# A minibinder on the surface of a C2 domain

A phenylalanine stands out from a short helix of the target, a C2 domain-containing protein from Bilateria. Around its ring lies a site made of proline-bearing loops and a second helix, and a 65-residue minibinder faces this site with its first and third helices. All structures and rankings here come from prediction, with no affinity measured.

Target sequence: MGDICFSLRYVPTTGKLTVNILEAKNLKKMDVGGLSDPYVKLSLMLGGKRIKKKKTTIKKCTLNPYYNESFAFEIPFEHIQKVTLIVTVVDYDRIGTSEAIGRVVLGCSAQGAGLRHWSDMLANPRRPIAQWHTLQEMPEKG

Starting binder: PEETIDELLTEAVQALQNGDEEGVRRLREMAMRRAKNPRERRLVVQFLRLAPRLIEARRREERSQ

Predicted structure:
């Protein structure tokens, strides 16, 4: 599926969550007969609904995109244990339907590396914590 | 220069990781004194209640290998 590296930084008193999307590597080539033009979508979920969405620029013709792009979200500490951050790598298709390559789910209700990264972020106020993640398959819509 | 609440919370987590119980208690009191309102006081309490659980969860996961 591929791997993605990003950092998380959270400042409890201001509620500022900063996500820096650094790079991805070894992205799976989609089977449609086009170029891989990956971008990264960040979706902040609360109560099962997406409350914020951010996207990186699109990197053309690469399975190893480099971004180094930062995004800020405002999440009061009262909500930080209830939100889920979904980081999705998408293969952009300017003519047809863009297709998701894979995702990482982060949050207190996540499992594995997603929970570990979120927990490390919370345990290290103000400090950016970078980690590589293996992209996971997209679930059924619904 | 006066340390912020966030800086004191960072130091408190380090004290927790090092098993420095006296340090945690001191840093908690300092952070509570910095709190300007009920919201910040609740933040300090809630954060310091959460921090040991985050550290413990990682240790449990490592032991289950």
């Amino acid at each position: 599926m591929g791997d993605i590296c990003f950092s998380l930084r959270y400042v409890p008193t201001t509620g500022k969550l900063t996500v820096n999307i650094l790079e991805a590597k070894n992205l799976k080539k989609m089977d449609v007969g086009g170029l891989s033009d990956p971008y990264v979508k960040l979706s902040l979920m609360l109560g099962g609904k997406r409350i914020k969405k951010k996207k990186t620029t699109i990197k053309k013709c690469t399975l190893n995109p480099y971004y180094n792009e930062s995004f800020a979200f405002e999440i009061p500490f009262e909500h930080i244990q209830k939100v889920t951050l979904i980081v999705t790598v998408v293969d952009y298709d300017r003519i047809g339907t863009s297709e998701a390559i894979g995702r990482v789910v982060l949050g207190c209700s996540a499992q594995g590396a997603g929970l570990r990264h979120w927990s490390d972020m919370l345990a290290n106020p103000r400090r950016p914590i970078a980690q590589w993640h293996t992209l996971q398959e997209m679930p059924e819509k619904g | 220069p006066e340390e912020t609440i966030d800086e004191l919370l960072t130091e408190a987590v380090q004290a927790l990781q090092n098993g420095d119980e006296e340090g945690v208690r001191r840093l908690r009191e300092m952070a509570m004194r910095r709190a300007k309102n009920p919201r910040e006081r609740r933040l300090v309490v809630q954060f310091l209640r959460l921090a040991p659980r985050l550290i413990e969860a990682r240790r449990r996961e490592e032991r289950s290998q």

The phenylalanine is F77, which initially meets L43, Q46 and F47 of the binder's helix 3. That helix continues alongside target residues R116 to A123, while binder helix 1 reaches the target loops at T13 and R126. Each step mutates the template, meaning the best design so far.

## Step 1: D6E/Q14A/E29R

D6E/Q14A/E29R ranks far worse than the starting design. In binder helix 1, D6 hydrogen-bonds to both the side chain and the backbone of target T13. The longer glutamate keeps only the side-chain bond, and binder T10 loses its bond to the backbone of target P125. Positions 14 and 29 have little or no target contact, so D6E is the likeliest cause.

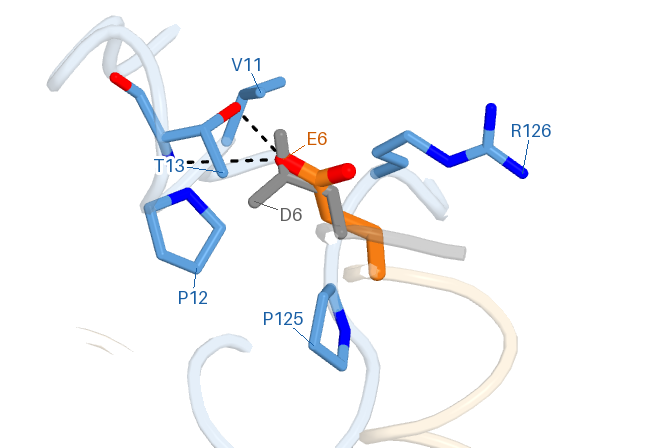
D6E near target T13, P125 and R126, with the old side chain gray, the new one orange and target residues blue. Each close-up shows one of several predicted models, with close polar atoms joined by dashes; the description keeps to bonds found in a majority of the models.

## Step 2: I5L/T10G/R25Q

I5L/T10G/R25Q ranks better and becomes the template. Binder L5 rests on target T13 as isoleucine did, and position 25 lies outside the interface. Glycine gives up the hydrogen bonds from T10 to target P125 and R126, while binder E7 gains a salt bridge to R126. That exchange may be favorable, but no mutation is tested alone.

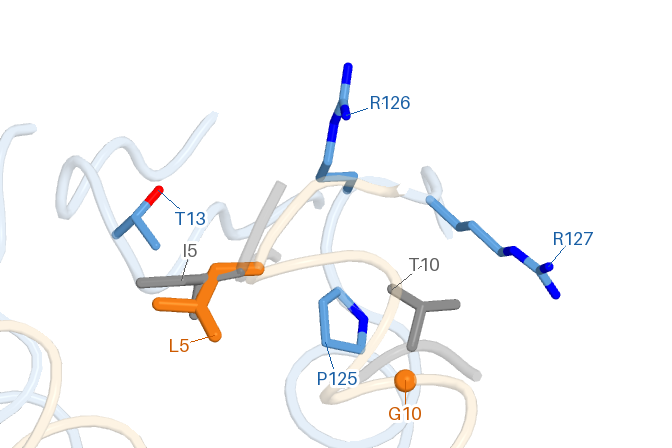
T10G and I5L beside target T13, P125 and R126.

## Step 3: E61R

Predicted affinity is far lower with E61R. Near the end of helix 3, E61 lies against target G112 and R116. Arginine finds no lasting partner there, and binder L54 parts from target A123. Placing a positive charge beside R116 probably pushes this end of the helix away.

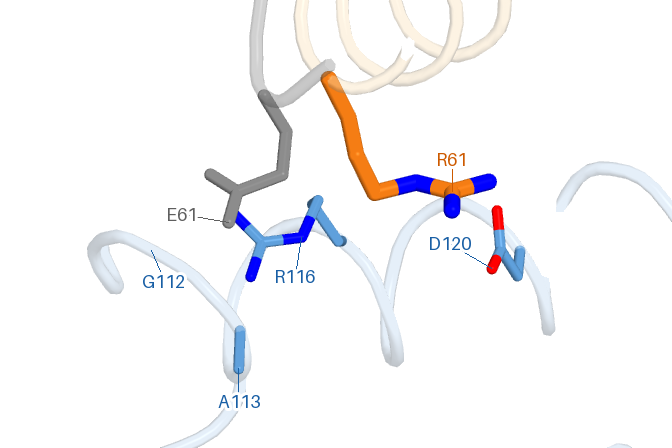
E61R with target G112, R116 and D120.

## Step 4: L5E/R39W/F47Y

L5E/R39W/F47Y ranks far worse, and the variant cannot be placed reliably on the target. In the template, L5 leans on target T13, R39 grazes it, and F47 sits among target P12, F77 and P125. A new charge or hydroxyl could be costly on this largely nonpolar surface, but the cause remains unresolved.

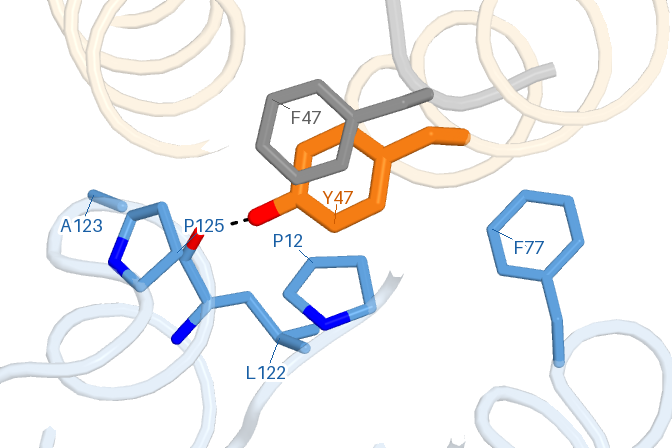
F47Y among target P12, F77, L122 and P125.

## Step 5: L54E

L54E sharply lowers predicted affinity. From helix 3, the leucine covers target S119, L122 and A123, whereas glutamate only brushes S119. Binder F47 also loses target P125, and binder E61 loses target R116, despite new contacts along helix 1. A carboxylate seems poorly suited to a patch with no positive charge to offset its burial.

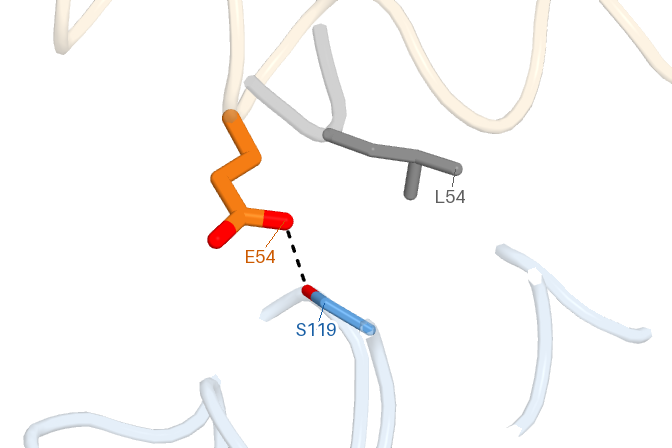
L54E beside target S119, with the old binder laid onto the new pose.

## Step 6: E40L/Q46N/L50T

The helix 3 variant E40L/Q46N/L50T ranks far worse. L40 settles against target T13, N46 still meets target F77, and T50 keeps leucine's partners, F77 and Q81, adding a hydrogen bond to the latter. Binder L54 loses target A123, but the contacts otherwise do little to explain the drop.

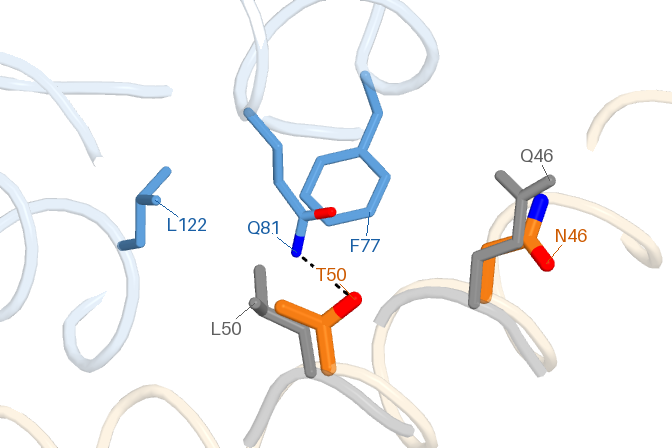
L50T and Q46N with target F77, Q81 and L122.

## Step 7: Q46I

With Q46I alone, predicted affinity is much lower. Isoleucine touches target F77 as glutamine did, but binder L50, a helical turn away, no longer reaches the ring. Branching close to the backbone may disturb how these neighbors share it.

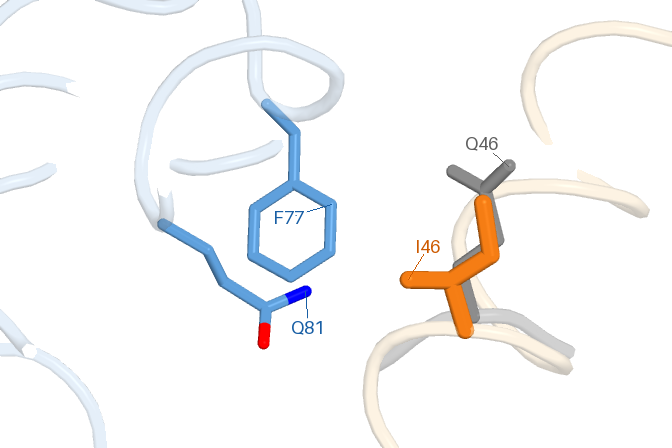
Q46I next to target F77 and Q81.

## Step 8: A57I

A57I raises predicted affinity and is carried forward. Alanine at this helix 3 position reaches only target L115, while isoleucine extends to R116 and S119 as well. The larger hydrophobic side chain probably fills spare room between the helices. Farther off, binder R39 gains a salt bridge with target E78.

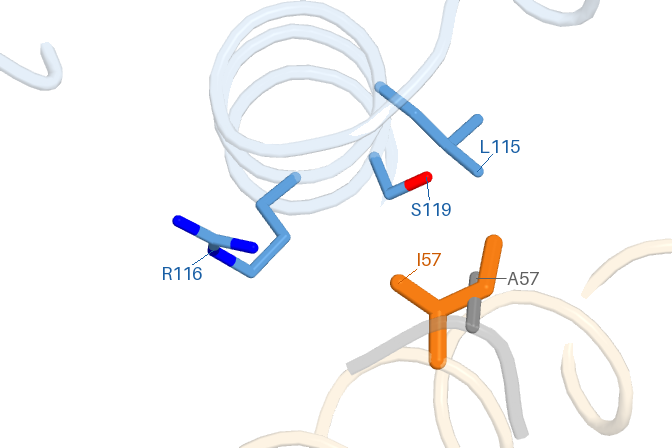
A57I against target L115, R116 and S119.

## Step 9: E7D/Q46G/F47W

E7D/Q46G/F47W ranks far worse than the new template. D7 preserves the salt bridge to target R126, and W47 adds target L122 to the phenylalanine's partners. G46, however, nearly abandons target F77, and binder R39 loses its bridge to target E78. Glycine removes packing surface and tends to destabilize helices, which makes it a plausible but unproven cause.

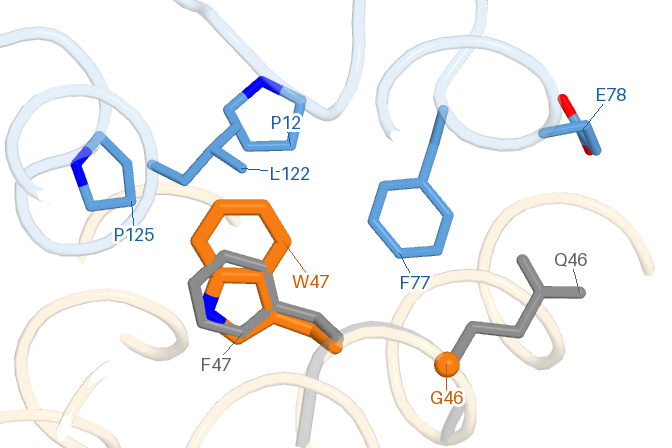
F47W and Q46G with target P12, F77, L122 and P125.

## Step 10: L5V/D6V/Q46W

Predicted affinity is lower for L5V/D6V/Q46W. V5 falls short of target T13, and V6 touches it without being able to make aspartate's hydrogen bonds. W46 keeps target F77, adds I80 and bonds to Q81, yet binder F47 separates from target P12 and F77. The added contacts apparently fail to repay the losses.

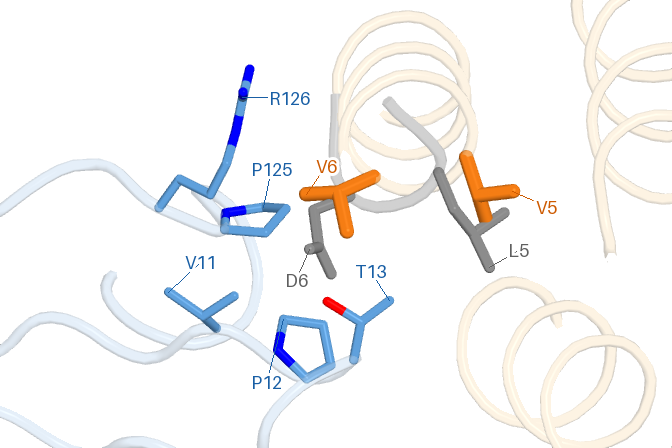
D6V and L5V near target T13, P125 and R126.

## Step 11: L9V/E40D/I57Q

L9V/E40D/I57Q ranks far worse and yields no dependable model of the complex. The template's L9 and E40 only skim the target loops, whereas I57 lies against target L115, R116 and S119. A polar amide may fit that spot badly, although the other mutations could contribute.

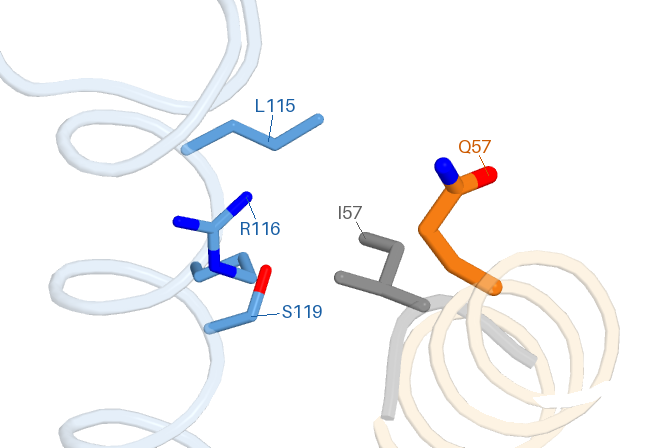
I57Q by target L115, R116 and S119, with the variant laid onto the template's pose.

## Step 12: V13L/L50V/R53M

For V13L/L50V/R53M, predicted affinity falls steeply and the binding arrangement is uncertain. In the template, binder V13 meets target A123, L50 spans target F77 and Q81, and R53 lightly touches target Q81 and C108. Shortening L50 might loosen the packing, but the effects cannot be separated.

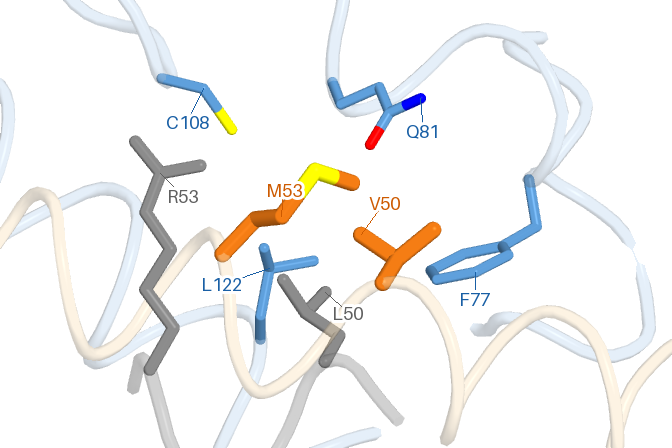
L50V and R53M with target F77, Q81 and C108.

## Step 13: V45D/F47W/R60A

V45D/F47W/R60A ranks better, and all three mutations enter the template. Where F47 touched target P12, F77 and P125, tryptophan lies among Y10, P12, I80 and L122 and hydrogen-bonds to the L122 backbone, as its indole NH allows. Binder Q46 gains a bond to the backbone of target F77, and the binder's L9 and R39 pick up target P12 and F77 respectively, while L50 leaves F77.

Positions 45 and 60 make no lasting target contact, so F47W is the likeliest contributor, though it is not isolated. The same mutation sits differently in step 9, which suggests that its value depends on its neighbors.

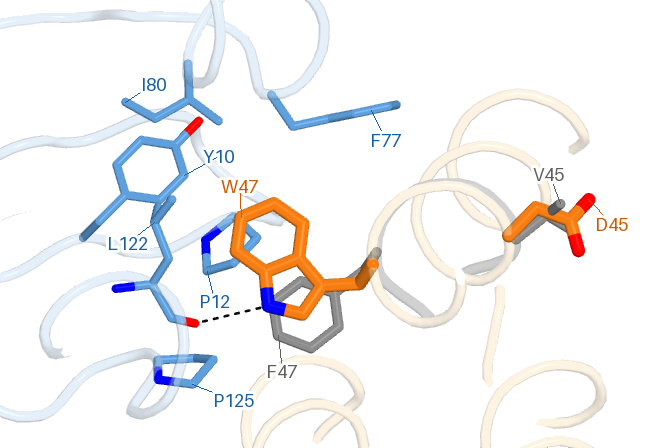
F47W and V45D, shown with target Y10, P12, I80 and L122.

## Step 14: Q46V/L54F/I57M

Q46V/L54F/I57M ranks far worse. Valine cannot make glutamine's bond to the backbone of target F77. Of their former target partners, F54 retains only L122 and M57 only L115, and the salt bridge from binder E61 to target R116 breaks. Both of these replacements remain hydrophobic, so shape may matter as well as polarity.

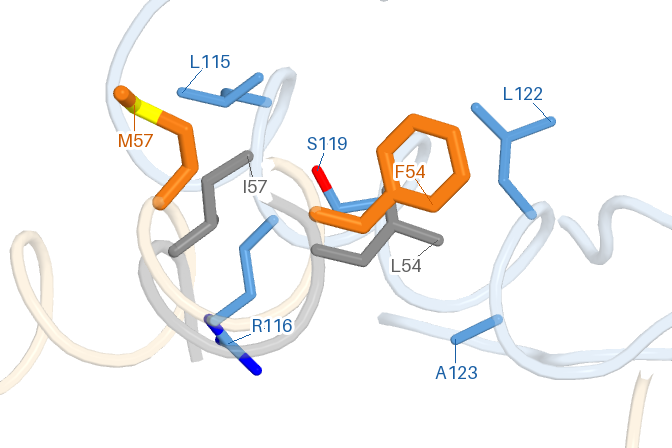
L54F and I57M along target L115, S119 and L122.

## Step 15: L54A

L54A gives a far lower predicted affinity. Alanine scarcely reaches target S119 and leaves L122 and A123, while binder W47 loses target I80 and its bond to L122. Together with the glutamate and phenylalanine variants, this suggests that leucine has the size, shape and hydrophobicity to seat helix 3.

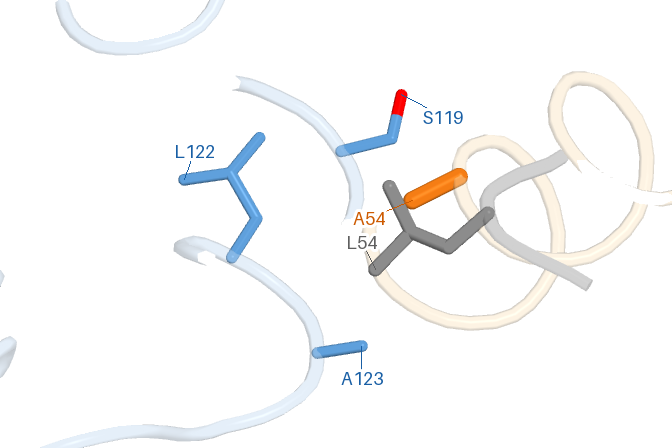
L54A opposite target S119, L122 and A123.

## Step 16: T4W/L5A/E61R

T4W/L5A/E61R ranks much worse, with no trustworthy placement of the binder. In the template, T4 is only marginally in touch with target R126, L5 rests on target T13, and E61 forms a salt bridge with target R116. The charge reversal is damaging by itself in step 3 and may be enough here.

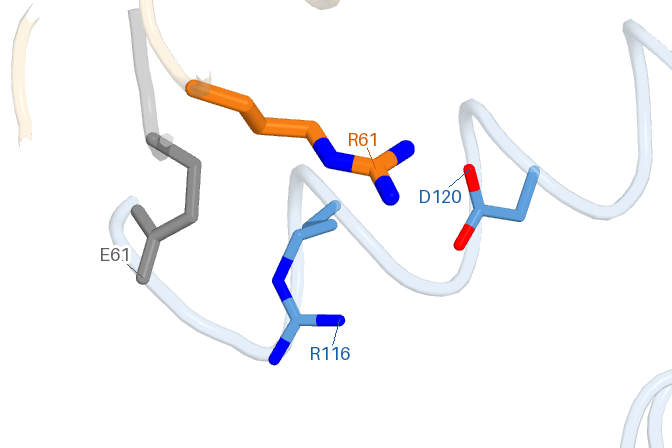
E61R near target R116 and D120, with the variant laid onto the template's pose.

## Step 17: Q46N

Q46N lowers predicted affinity. Asparagine still touches target F77, but it hydrogen-bonds to target Q81 in place of the F77 backbone. The amide is unchanged and the chain is one methylene shorter, so reach appears to be the difference.

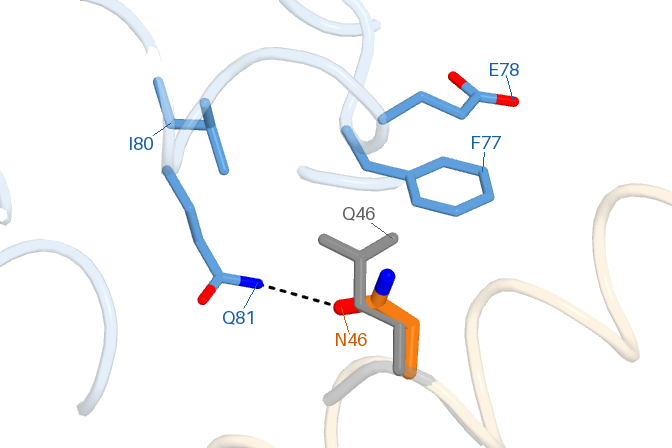
Q46N with target F77, E78, I80 and Q81.

## Step 18: L43I

L43I ranks far worse, although it merely exchanges isomers. Early in helix 3, leucine spans target P12, T13 and F77, while isoleucine misses T13. Contacts shift nearby: binder Q46 loses its bond to the F77 backbone, and W47 picks up target F77 and P125. Moving the branch point seems to alter how the helix sits.

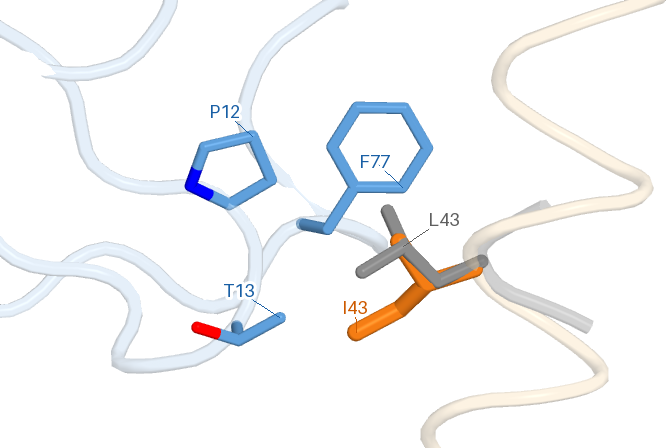
L43I among target P12, T13 and F77.

## The final design

The best design is the template from step 13. It carries I5L/T10G/R25Q/V45D/F47W/A57I/R60A and ranks far better than the start, with a confidently predicted interface.

Final binder: PEETLDELLGEAVQALQNGDEEGVQRLREMAMRRAKNPRERRLVDQWLRLAPRLIEIRRAEERSQ

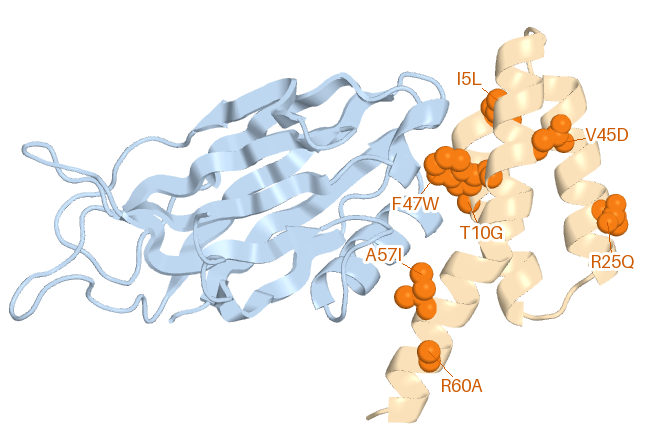
The whole final complex, with the target pale blue, the binder pale orange and side chains that differ from the start as orange spheres.

## What this target wants from a binder

The predictions favor a closely fitted hydrophobic stripe along binder helix 3. Leucine at 43 bridges target P12, T13 and F77, leucine at 54 covers target S119, L122 and A123, and isoleucine at 57 lies against target L115 and S119. The best design also has leucine at 50, beside target Q81, and tryptophan at 47, which combines packing with a bond to the backbone of target L122, though neither position is tested alone.

Around this stripe, the predictions favor polar side chains of particular length and charge. Binder D6 bonds to target T13, Q46 reaches the backbone of target F77, and E61 pairs with target R116. Binder R39 and R58 complement target E78 and D120.

The changes to avoid are a positive charge at binder position 61, an acidic or very small residue at 54, branching near the backbone at 43 or 46, and a shorter amide at 46. On this surface, even a conservative mutation can cost much of the predicted affinity.